The target was the BTB domain of mouse KCTD16 (BTB/POZ domain-containing protein KCTD16).

Target sequence: EVIELNVGGQVYFTRHSTLISIPHSLLWKMFSPKRDTANDLAKDSKGRFFIDRDGFLFRYILDYLRDRQVVLPD

Starting antibody Fv, numbered sequentially along each chain: VH: EVQLVESGGGLVQPGGSLRLSCAASGFTVSDYEIHWVRQAPGKGLEWVAYIDISFSDTYYADSVKGRFTISADTSKNTAYLQMNSLRAEDTAVYYCARNGDYPLFGILFVPGFAYWGQGTLVTVSS VL: DIQMTQSPSSLSASVGDRVTITCRASQSIGYNLAWYQQKPGKAPKLLIYSASSLQSGVPSRFSGSRSGTDFTLTISSLQPEDFATYYCQQGYDDTFTFGQGTKVEIK

Folding the sequences together gives this model.
């Protein structure tokens, strides 16, 4: 499934699995399905999940998460 | 300054119960993971349990599952480990620990256990 | 549970030596590994988190690295204050397993 994010005013679309790919990270805590915390997250006026961070730099964070998900099989 | 102070250790007979406290200062206990880690005399570290109040999350090591209960009281800024059905192998120094802070770009990072208490000794013996 | 196999169990080295301690995970844990130092009678001290990130206040002679499920703690030039036991710990799942420890003795 695709998640809509508003990070400091910048809008991003990403897979839910990308956001939770590092257990016990802050993003994992925010979006983990077993904690059902999505209802408690702040949202912008269009219903996007809001992250109060530097939106310009968040692009690099997503790129890192995607590369980690494609790490070679053990 | 961040501090964690354990208390409640002591001598207890097998099958007995004991409640440990981890009093936190310098931070709000509901903002972090609080972990219990134990170390038997002369042995290595063994993770026991954690609580994350904000996520209503508790987890336990298999060795203590069903016997130990971790909880917290936000009004006292204190975490607890209730230990029931104690066994000789539960004899250890019990530490409470808190995860580290997330740096500016650290929403990806898993912080280690950056802050530890001094430990409290639990001895389970006849 | 994820098992963490640490080696060696102990070693002796001289001041100035390069020291390497390894830790192997029983499954892939990505970079979710921490290293701790513990001196007798004291609580553990976090050295490295996320496999290679140096904790604030830790000397730069300490470094961590990963190759697959093998993790390495390196002390580039051993100092007298580095006499201690070192533990790895996985943080990948909700069980936070420690390695057995490596005791480093200064000759």
């Amino acid at each position: 499934e695709v998640i809509e994010l508003n990070v400091g005013g910048q809008v991003y679309f990403t897979r839910h699995s990308t956001l939770i790919s590092i257990p016990h990270s802050l993003l994992w805590k925010m979006f983990s399905p077993k904690r059902d915390t999505a209802n408690d997250l702040a949202k912008d006026s269009k219903g996007r999940f809001f992250i109060d961070r530097d939106g310009f730099l968040f692009r690099y964070i997503l790129d890192y998460l995607r590369d980690r998900q494609v790490v070679l099989p053990d | 300054e961040v501090q964690l102070v354990e208390s409640g250790g002591g001598l207890v007979q097998p099958g007995g119960s004991l409640r440990l406290s981890c009093a936190a200062s310098g931070f709000t206990v509901s903002d972090y993971e609080i972990h219990w880690v134990r170390q038997a005399p002369g042995k290595g570290l063994e993770w026991v349990a954690y609580i994350d109040i904000s996520f209503s999350d508790t987890y336990y090591a298999d060795s203590v599952k069903g016997r130990f209960t971790i909880s917290a009281d936000t009004s006292k800024n204190t975490a607890y480990l209730q230990m029931n059905s104690l066994r000789a192998e539960d004899t250890a120094v019990y530490y409470c620990a808190r995860n580290g802070d997330y740096p500016l770009f650290g929403i990806l990072f898993v912080p280690g256990f950056a802050y530890w208490g001094q430990g409290t000794l639990v001895t389970v013996s006849s | 549970d994820i098992q963490m196999t640490q080696s060696p169990s102990s070693l002796s080295a001289s001041v100035g030596d390069r020291v390497t301690i390894t830790c192997r995970a029983s499954q892939s844990i990505g970079y979710n590994l921490a290293w701790y130092q513990q001196k007798p009678g004291k609580a553990p001290k976090l050295l490295i988190y996320s496999a290679s990130s140096l904790q604030s206040g830790v000397p730069s002679r300490f470094s961590g690295s990963r190759s697959g499920t093998d993790f390495t703690l390196t002390i580039s030039s051993l100092q007298p204050e580095d006499f201690a036991t070192y533990y790895c710990q996985q943080g990948y799942d909700d069980t936070f397993t420690f390695g057995q420890g490596t005791k480093v003795e200064i000759k």

All structures and binding effects came from computation rather than measurement.

## Mutant 1

Heavy D57W replaced a CDR-H2 aspartate whose contacts were unknown, because the starting design could not be placed reliably on the target. The mutant ranked about level, and the starting design remained the reference. The tryptophan lay against target W28, K29, S32, R35 and T37 without evident benefit.

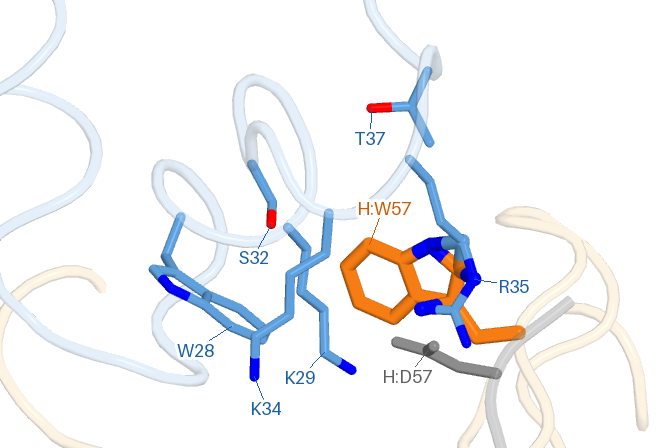
Heavy D57W near target W28, K29 and R35, with the old side chain gray, the new one orange and target residues blue. Here and below, any dashes link polar atoms that lie close in one sampled model; a bond that most other predictions lack is treated as absent in the text.

## Mutant 2

Heavy Y59F and Y102L were combined with light G91R and D94N, all at positions with undefined contacts. Together they were predicted to diminish binding. Placement remained uncertain, leaving no structural explanation.

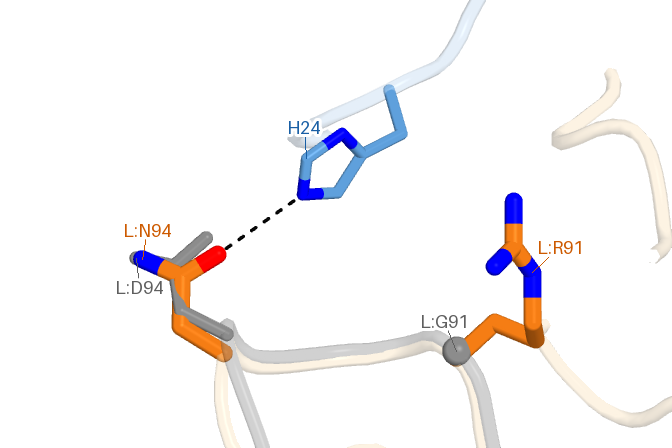
Light D94N and G91R near target H24, with the old binder laid onto the new pose.

## Mutant 3

Heavy L108R replaced a CDR-H3 leucine that had no established partners. The modelled interaction got stronger, and this mutant became the reference. In the now defined complex, heavy R108 rested against target L26, and their backbones formed a hydrogen bond. That bond does not require arginine, so the side chain may have helped indirectly by favoring this loop placement.

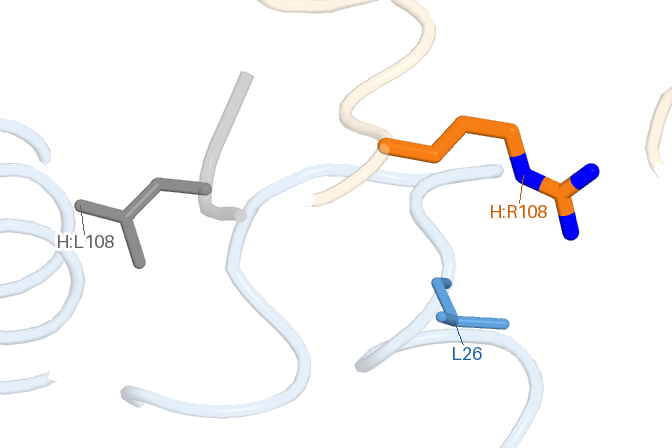
Heavy L108R beside target L26, with the old binder superimposed on the new pose.

## Mutant 4

Light D93S altered a CDR-L3 residue whose backbone hydrogen-bonded to target H24. Predicted binding was essentially unchanged, and the substitution was not kept. Serine preserved the bond, consistent with a contact that depended little on the side chain.

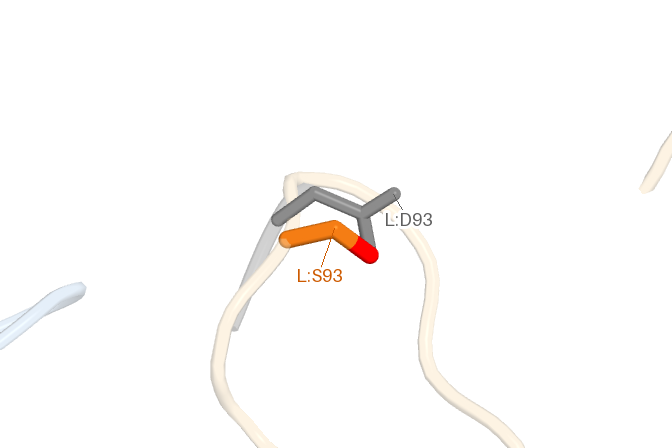
Light D93S, with no target residue close enough to be drawn.

## Mutant 5

Heavy Y50F was paired with light D93Y. Heavy Y50 had contacted target H24 and hydrogen-bonded to target K29, while the light D93 backbone bonded to target H24. The mutant ranked lower and lacked a reliable placement. Either the lost hydroxyl or the added bulk in CDR-L3 could have been responsible.

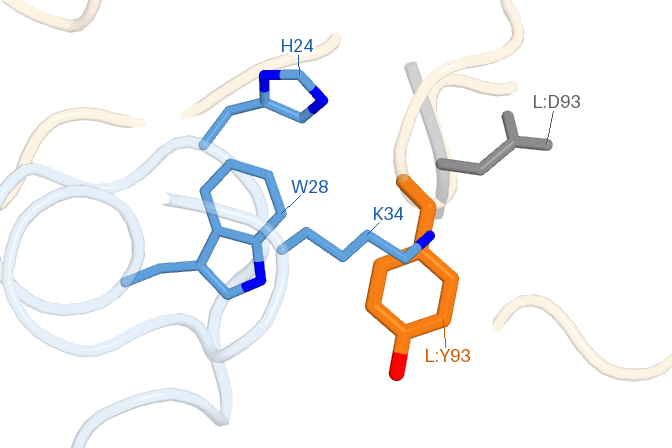
Light D93Y with target H24, W28 and K34.

## Mutant 6

Heavy V110D introduced a charge in CDR-H3 where valine had rested against target H24. It was expected to enhance affinity and was carried forward. The aspartate only grazed target I22, but neighboring heavy P111 gained contact with target H24. The benefit may therefore have come from a local adjustment of the loop.

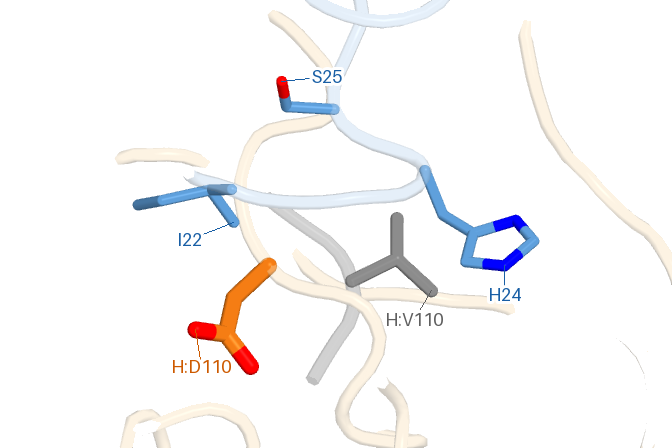
Heavy V110D near target I22, H24 and S25.

## Mutant 7

Heavy L104Y and F109H accompanied light Y92W and F96E. Heavy F109 had lain against target I22, Y64 and L65, and light F96 against target H24. Heavy L104 had brushed target L57, and light Y92 target P23 and H24. This was a far poorer predicted binder, with no dependable pose. Making two contacting phenylalanines more polar plausibly cost hydrophobic packing, although no substitution was isolated.

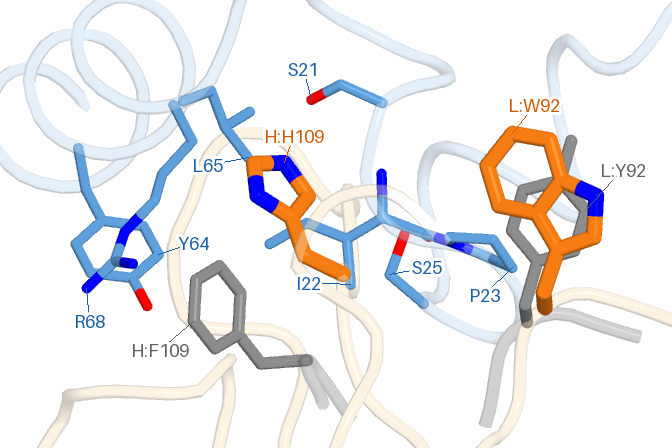
Heavy F109H and light Y92W near target I22, P23, Y64 and L65, with the mutant laid onto the reference pose.

## Mutant 8

Heavy F55L, Y102V and F105V were combined with light S53G. Heavy F55 had contacted target L26, K29, M30 and T37; heavy Y102, target Y60 and I61; and heavy F105, target R53, D54, L57, F58 and I61. Light S53 had hydrogen-bonded to target Y64. The modelled interaction got much weaker, and the pose became uncertain. The smaller side chains probably covered the target helices less well, but their separate effects were unresolved.

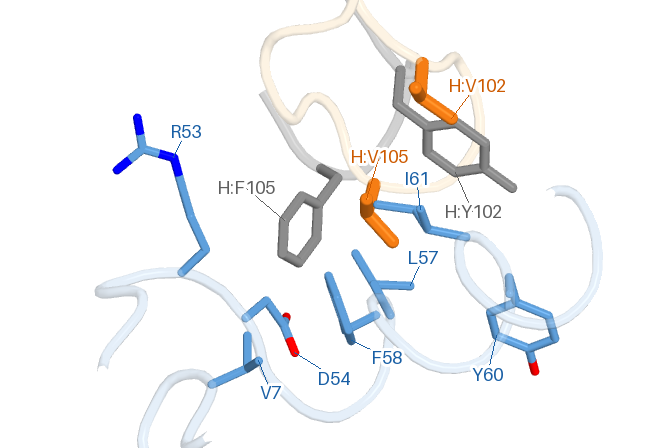
Heavy F105V and Y102V near target L57, F58, Y60 and I61, with the mutant superimposed on the reference pose.

## Mutant 9

Heavy I107P replaced a CDR-H3 isoleucine seated against target L26 and R53. It was expected to reduce affinity. Proline scarcely reached either residue, and a new hydrogen bond from the heavy F105 backbone to target R53 apparently did not compensate.

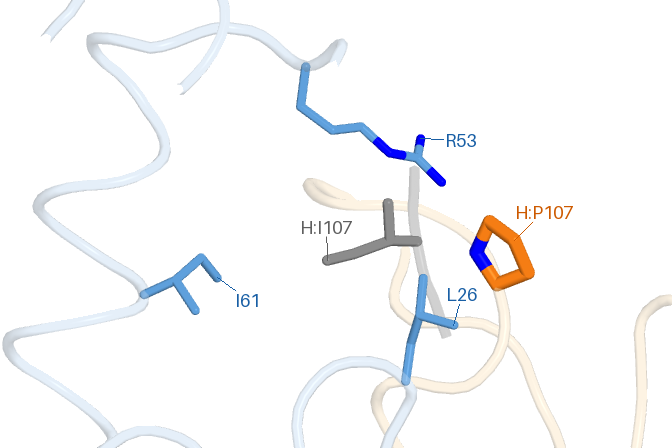
Heavy I107P with target L26, R53 and I61.

## Mutant 10

Heavy Y102F and P111G both altered CDR-H3, where the tyrosine had contacted target Y60 and I61 and the proline target H24. The pair was predicted to boost binding and entered the reference. Heavy F102 additionally reached target Y64 and L72, while heavy G111 only skimmed target P23 and H24. Heavy N99 gained a hydrogen bond to the target H24 backbone, and light S53 settled against target Y64. A less polar ring, a more flexible loop or both could have helped.

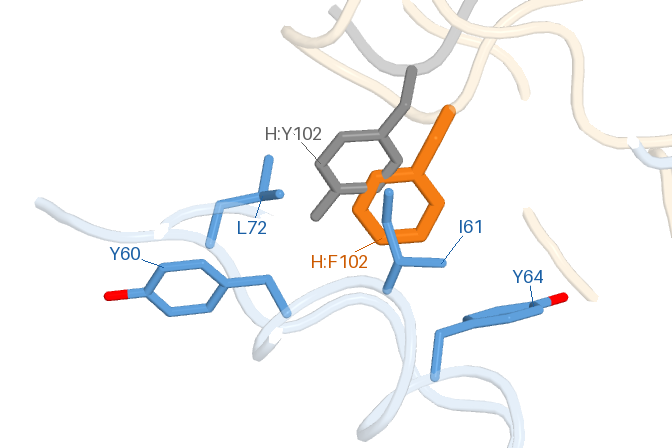
Heavy Y102F among target Y60, I61, Y64 and L72.

## Mutant 11

Heavy Y50L removed the CDR-H2 tyrosine that lay against target H24 and hydrogen-bonded to target K29. The mutant ranked far lower. Leucine hardly reached the histidine and could not bond to the lysine. Despite some gains elsewhere, heavy F55, N99 and P103 also lost contacts. The tyrosine probably helped organize this region through its ring, its hydroxyl or both.

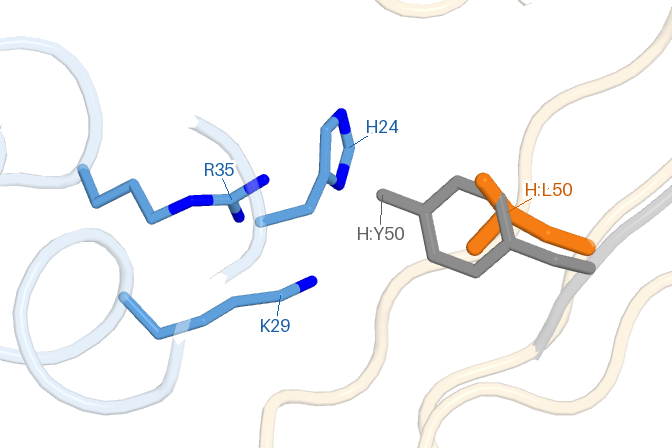
Heavy Y50L beside target H24, K29 and R35.

## Mutant 12

Heavy F55W enlarged a CDR-H2 ring that had contacted target L26, K29 and M30. It was predicted to diminish binding. Tryptophan traded target L26 for L41, and although heavy R108 gained contacts, heavy F102 lost target L72. The larger ring may have fitted this surface less well.

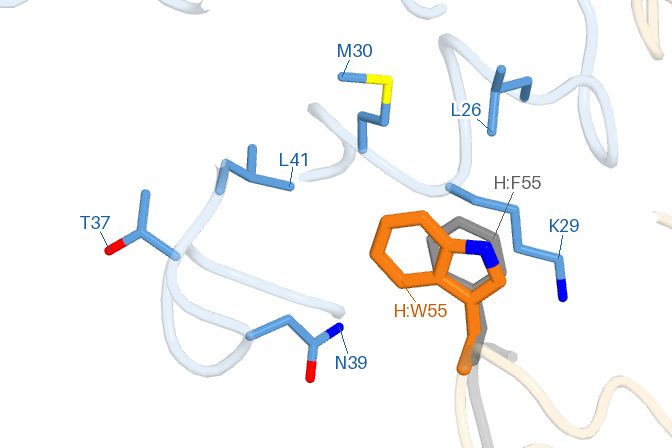
Heavy F55W with target L26, K29, M30 and L41.

## Mutant 13

Heavy N99L replaced the CDR-H3 asparagine that hydrogen-bonded to the target H24 backbone. The result was a poorer predicted binder. Leucine touched the histidine but could not supply that bond, and light D94 lost a salt bridge to target R35. These polar losses may have outweighed the new contacts of heavy F55 and R108.

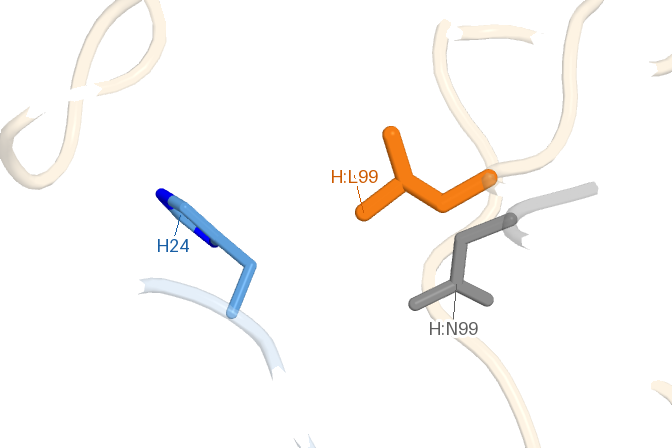
Heavy N99L beside target H24.

## Mutant 14

Heavy P103A and F109L were combined with light G30D and G91S. Heavy P103 had contacted target L72, and heavy F109 target Y64 and L65. Light G30 had no consistent partner, and light G91 grazed target P23 and H24. The mutant ranked higher and became the reference.

Light D30, in CDR-L1, formed a salt bridge with target R68, and heavy L109 lay against target I61 and Y64. Heavy A103 had no stable contact, and light S91 remained peripheral. Elsewhere, CDR-H3 gained contacts with target R53, I61 and V70, while heavy Y50 and N99 lost hydrogen bonds and heavy F102 left target Y60. The salt bridge and repacked loop were plausible contributors, but no single substitution could be credited.

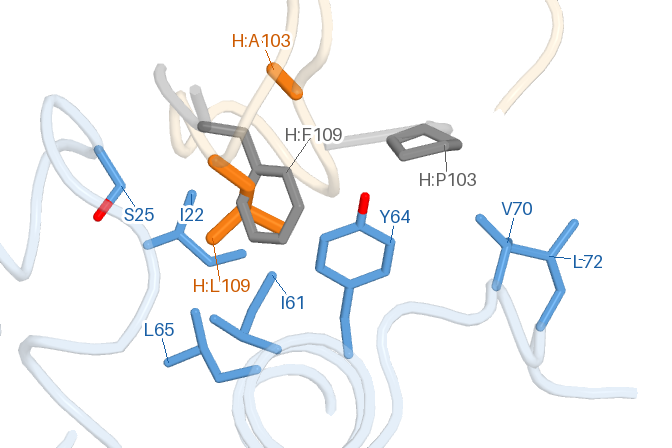
Heavy F109L and P103A near target I61, Y64, L65 and L72.

## Mutant 15

Heavy N99L was repeated in the new reference, where the asparagine only brushed target H24. The modelled interaction again got weaker. Leucine made equally little contact, while heavy D52 lost packing against target K29 and heavy F55 against target L26 and M30. With no bond to the target left to break at this position, the two results suggested that leucine disturbed the surrounding loops.

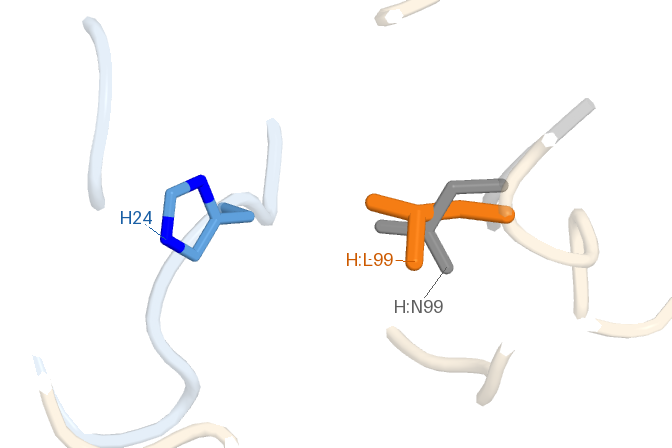
Heavy N99L and target H24 in the mutant 14 background.

## Mutant 16

Heavy D101F replaced a CDR-H3 aspartate that had no persistent target contact. It was expected to reduce affinity. Phenylalanine also found no partner, and heavy Y50 regained its hydrogen bond to target K29, so the contacts did not explain the decline.

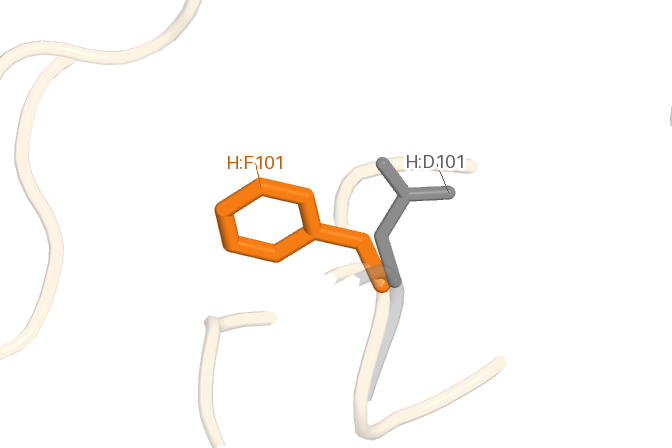
Heavy D101F, with no target residue near enough to show.

## Mutant 17

Heavy D57W was paired with light F96N. The aspartate had formed salt bridges with target K29 and R35, and the phenylalanine had rested against target H24. The mutant ranked lower. Tryptophan contacted target W28, K29 and R35, and asparagine hydrogen-bonded to target H24, while light D94 lost its salt bridge to target K34. Lost charge pairing or aromatic packing could have been responsible; heavy D57W alone had been neutral, though in the poorly placed starting design.

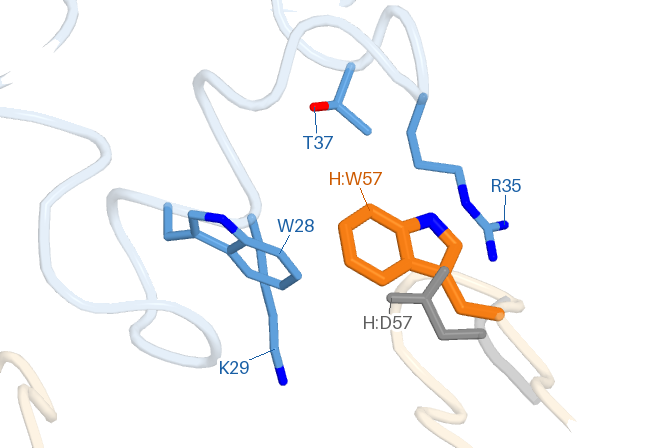
Heavy D57W with target W28, K29, R35 and T37.

## Mutant 18

Heavy E33T and light D94W removed two acidic side chains. Heavy E33, in CDR-H1, had hydrogen-bonded to target H24 and formed a salt bridge with target K29, while light D94 paired with target K34 and R35. The substitutions were predicted to diminish binding greatly. Threonine still touched target H24 and tryptophan lay against target W28 and K34, but those salt bridges disappeared, as did the one between heavy D57 and target K29. Their combined loss was the likely cause.

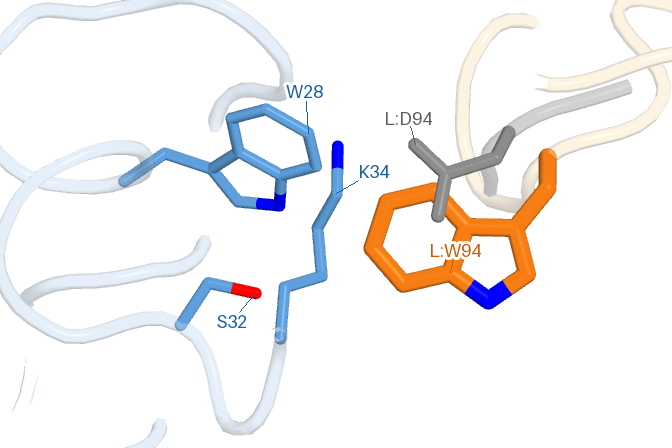
Light D94W near target W28, S32 and K34, with the old binder laid onto the new pose.

## Final design and target preferences

Mutant 14 was the best design overall, carrying heavy Y102F, P103A, L108R, F109L, V110D and P111G with light G30D and G91S. It ranked far higher than the start, and its interface was predicted with moderate confidence.

Final sequence: VH: EVQLVESGGGLVQPGGSLRLSCAASGFTVSDYEIHWVRQAPGKGLEWVAYIDISFSDTYYADSVKGRFTISADTSKNTAYLQMNSLRAEDTAVYYCARNGDFALFGIRLDGGFAYWGQGTLVTVSS VL: DIQMTQSPSSLSASVGDRVTITCRASQSIDYNLAWYQQKPGKAPKLLIYSASSLQSGVPSRFSGSRSGTDFTLTISSLQPEDFATYYCQQSYDDTFTFGQGTKVEIK

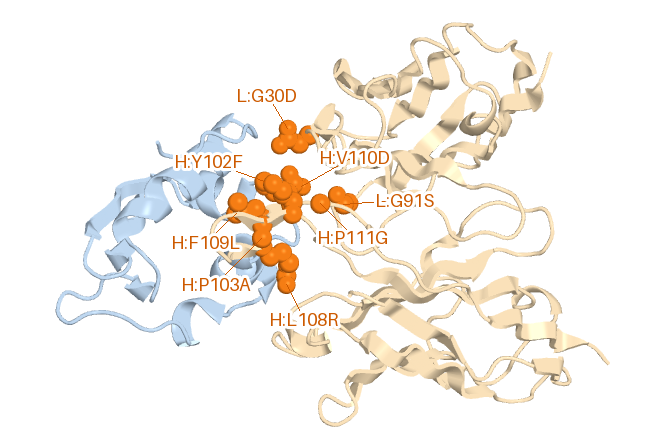
The final complex, with the target pale blue, the binder pale orange and side chains that differ from the start as orange spheres.

The predictions favored hydrophobic CDR-H3 side chains over the target surface formed by L57, F58, Y60, I61, Y64 and V70. Heavy F102, L104, F105, I107 and L109 covered it, supported by backbone hydrogen bonds from heavy G106 to target R53 and from heavy R108 to target L26. Heavy L108R and V110D were the only substitutions that improved the ranking on their own.

Acidic residues were favored opposite the target's basic ones: heavy E33, D52 and D57 at target K29, heavy D57 and light D94 at target R35, light D94 at target K34, and light D30 at target R68. Aromatic rings completed the interface, with heavy Y50 and light F96 against target H24 and heavy F55 against target L26, K29 and M30.

The predictions disfavored leucine at heavy positions 50 and 99, tryptophan at heavy 55, phenylalanine at heavy 101 and proline at heavy 107. Combined mutants also argued against trading salt bridges for bulk, and against making several contacting aromatic residues smaller or more polar at once.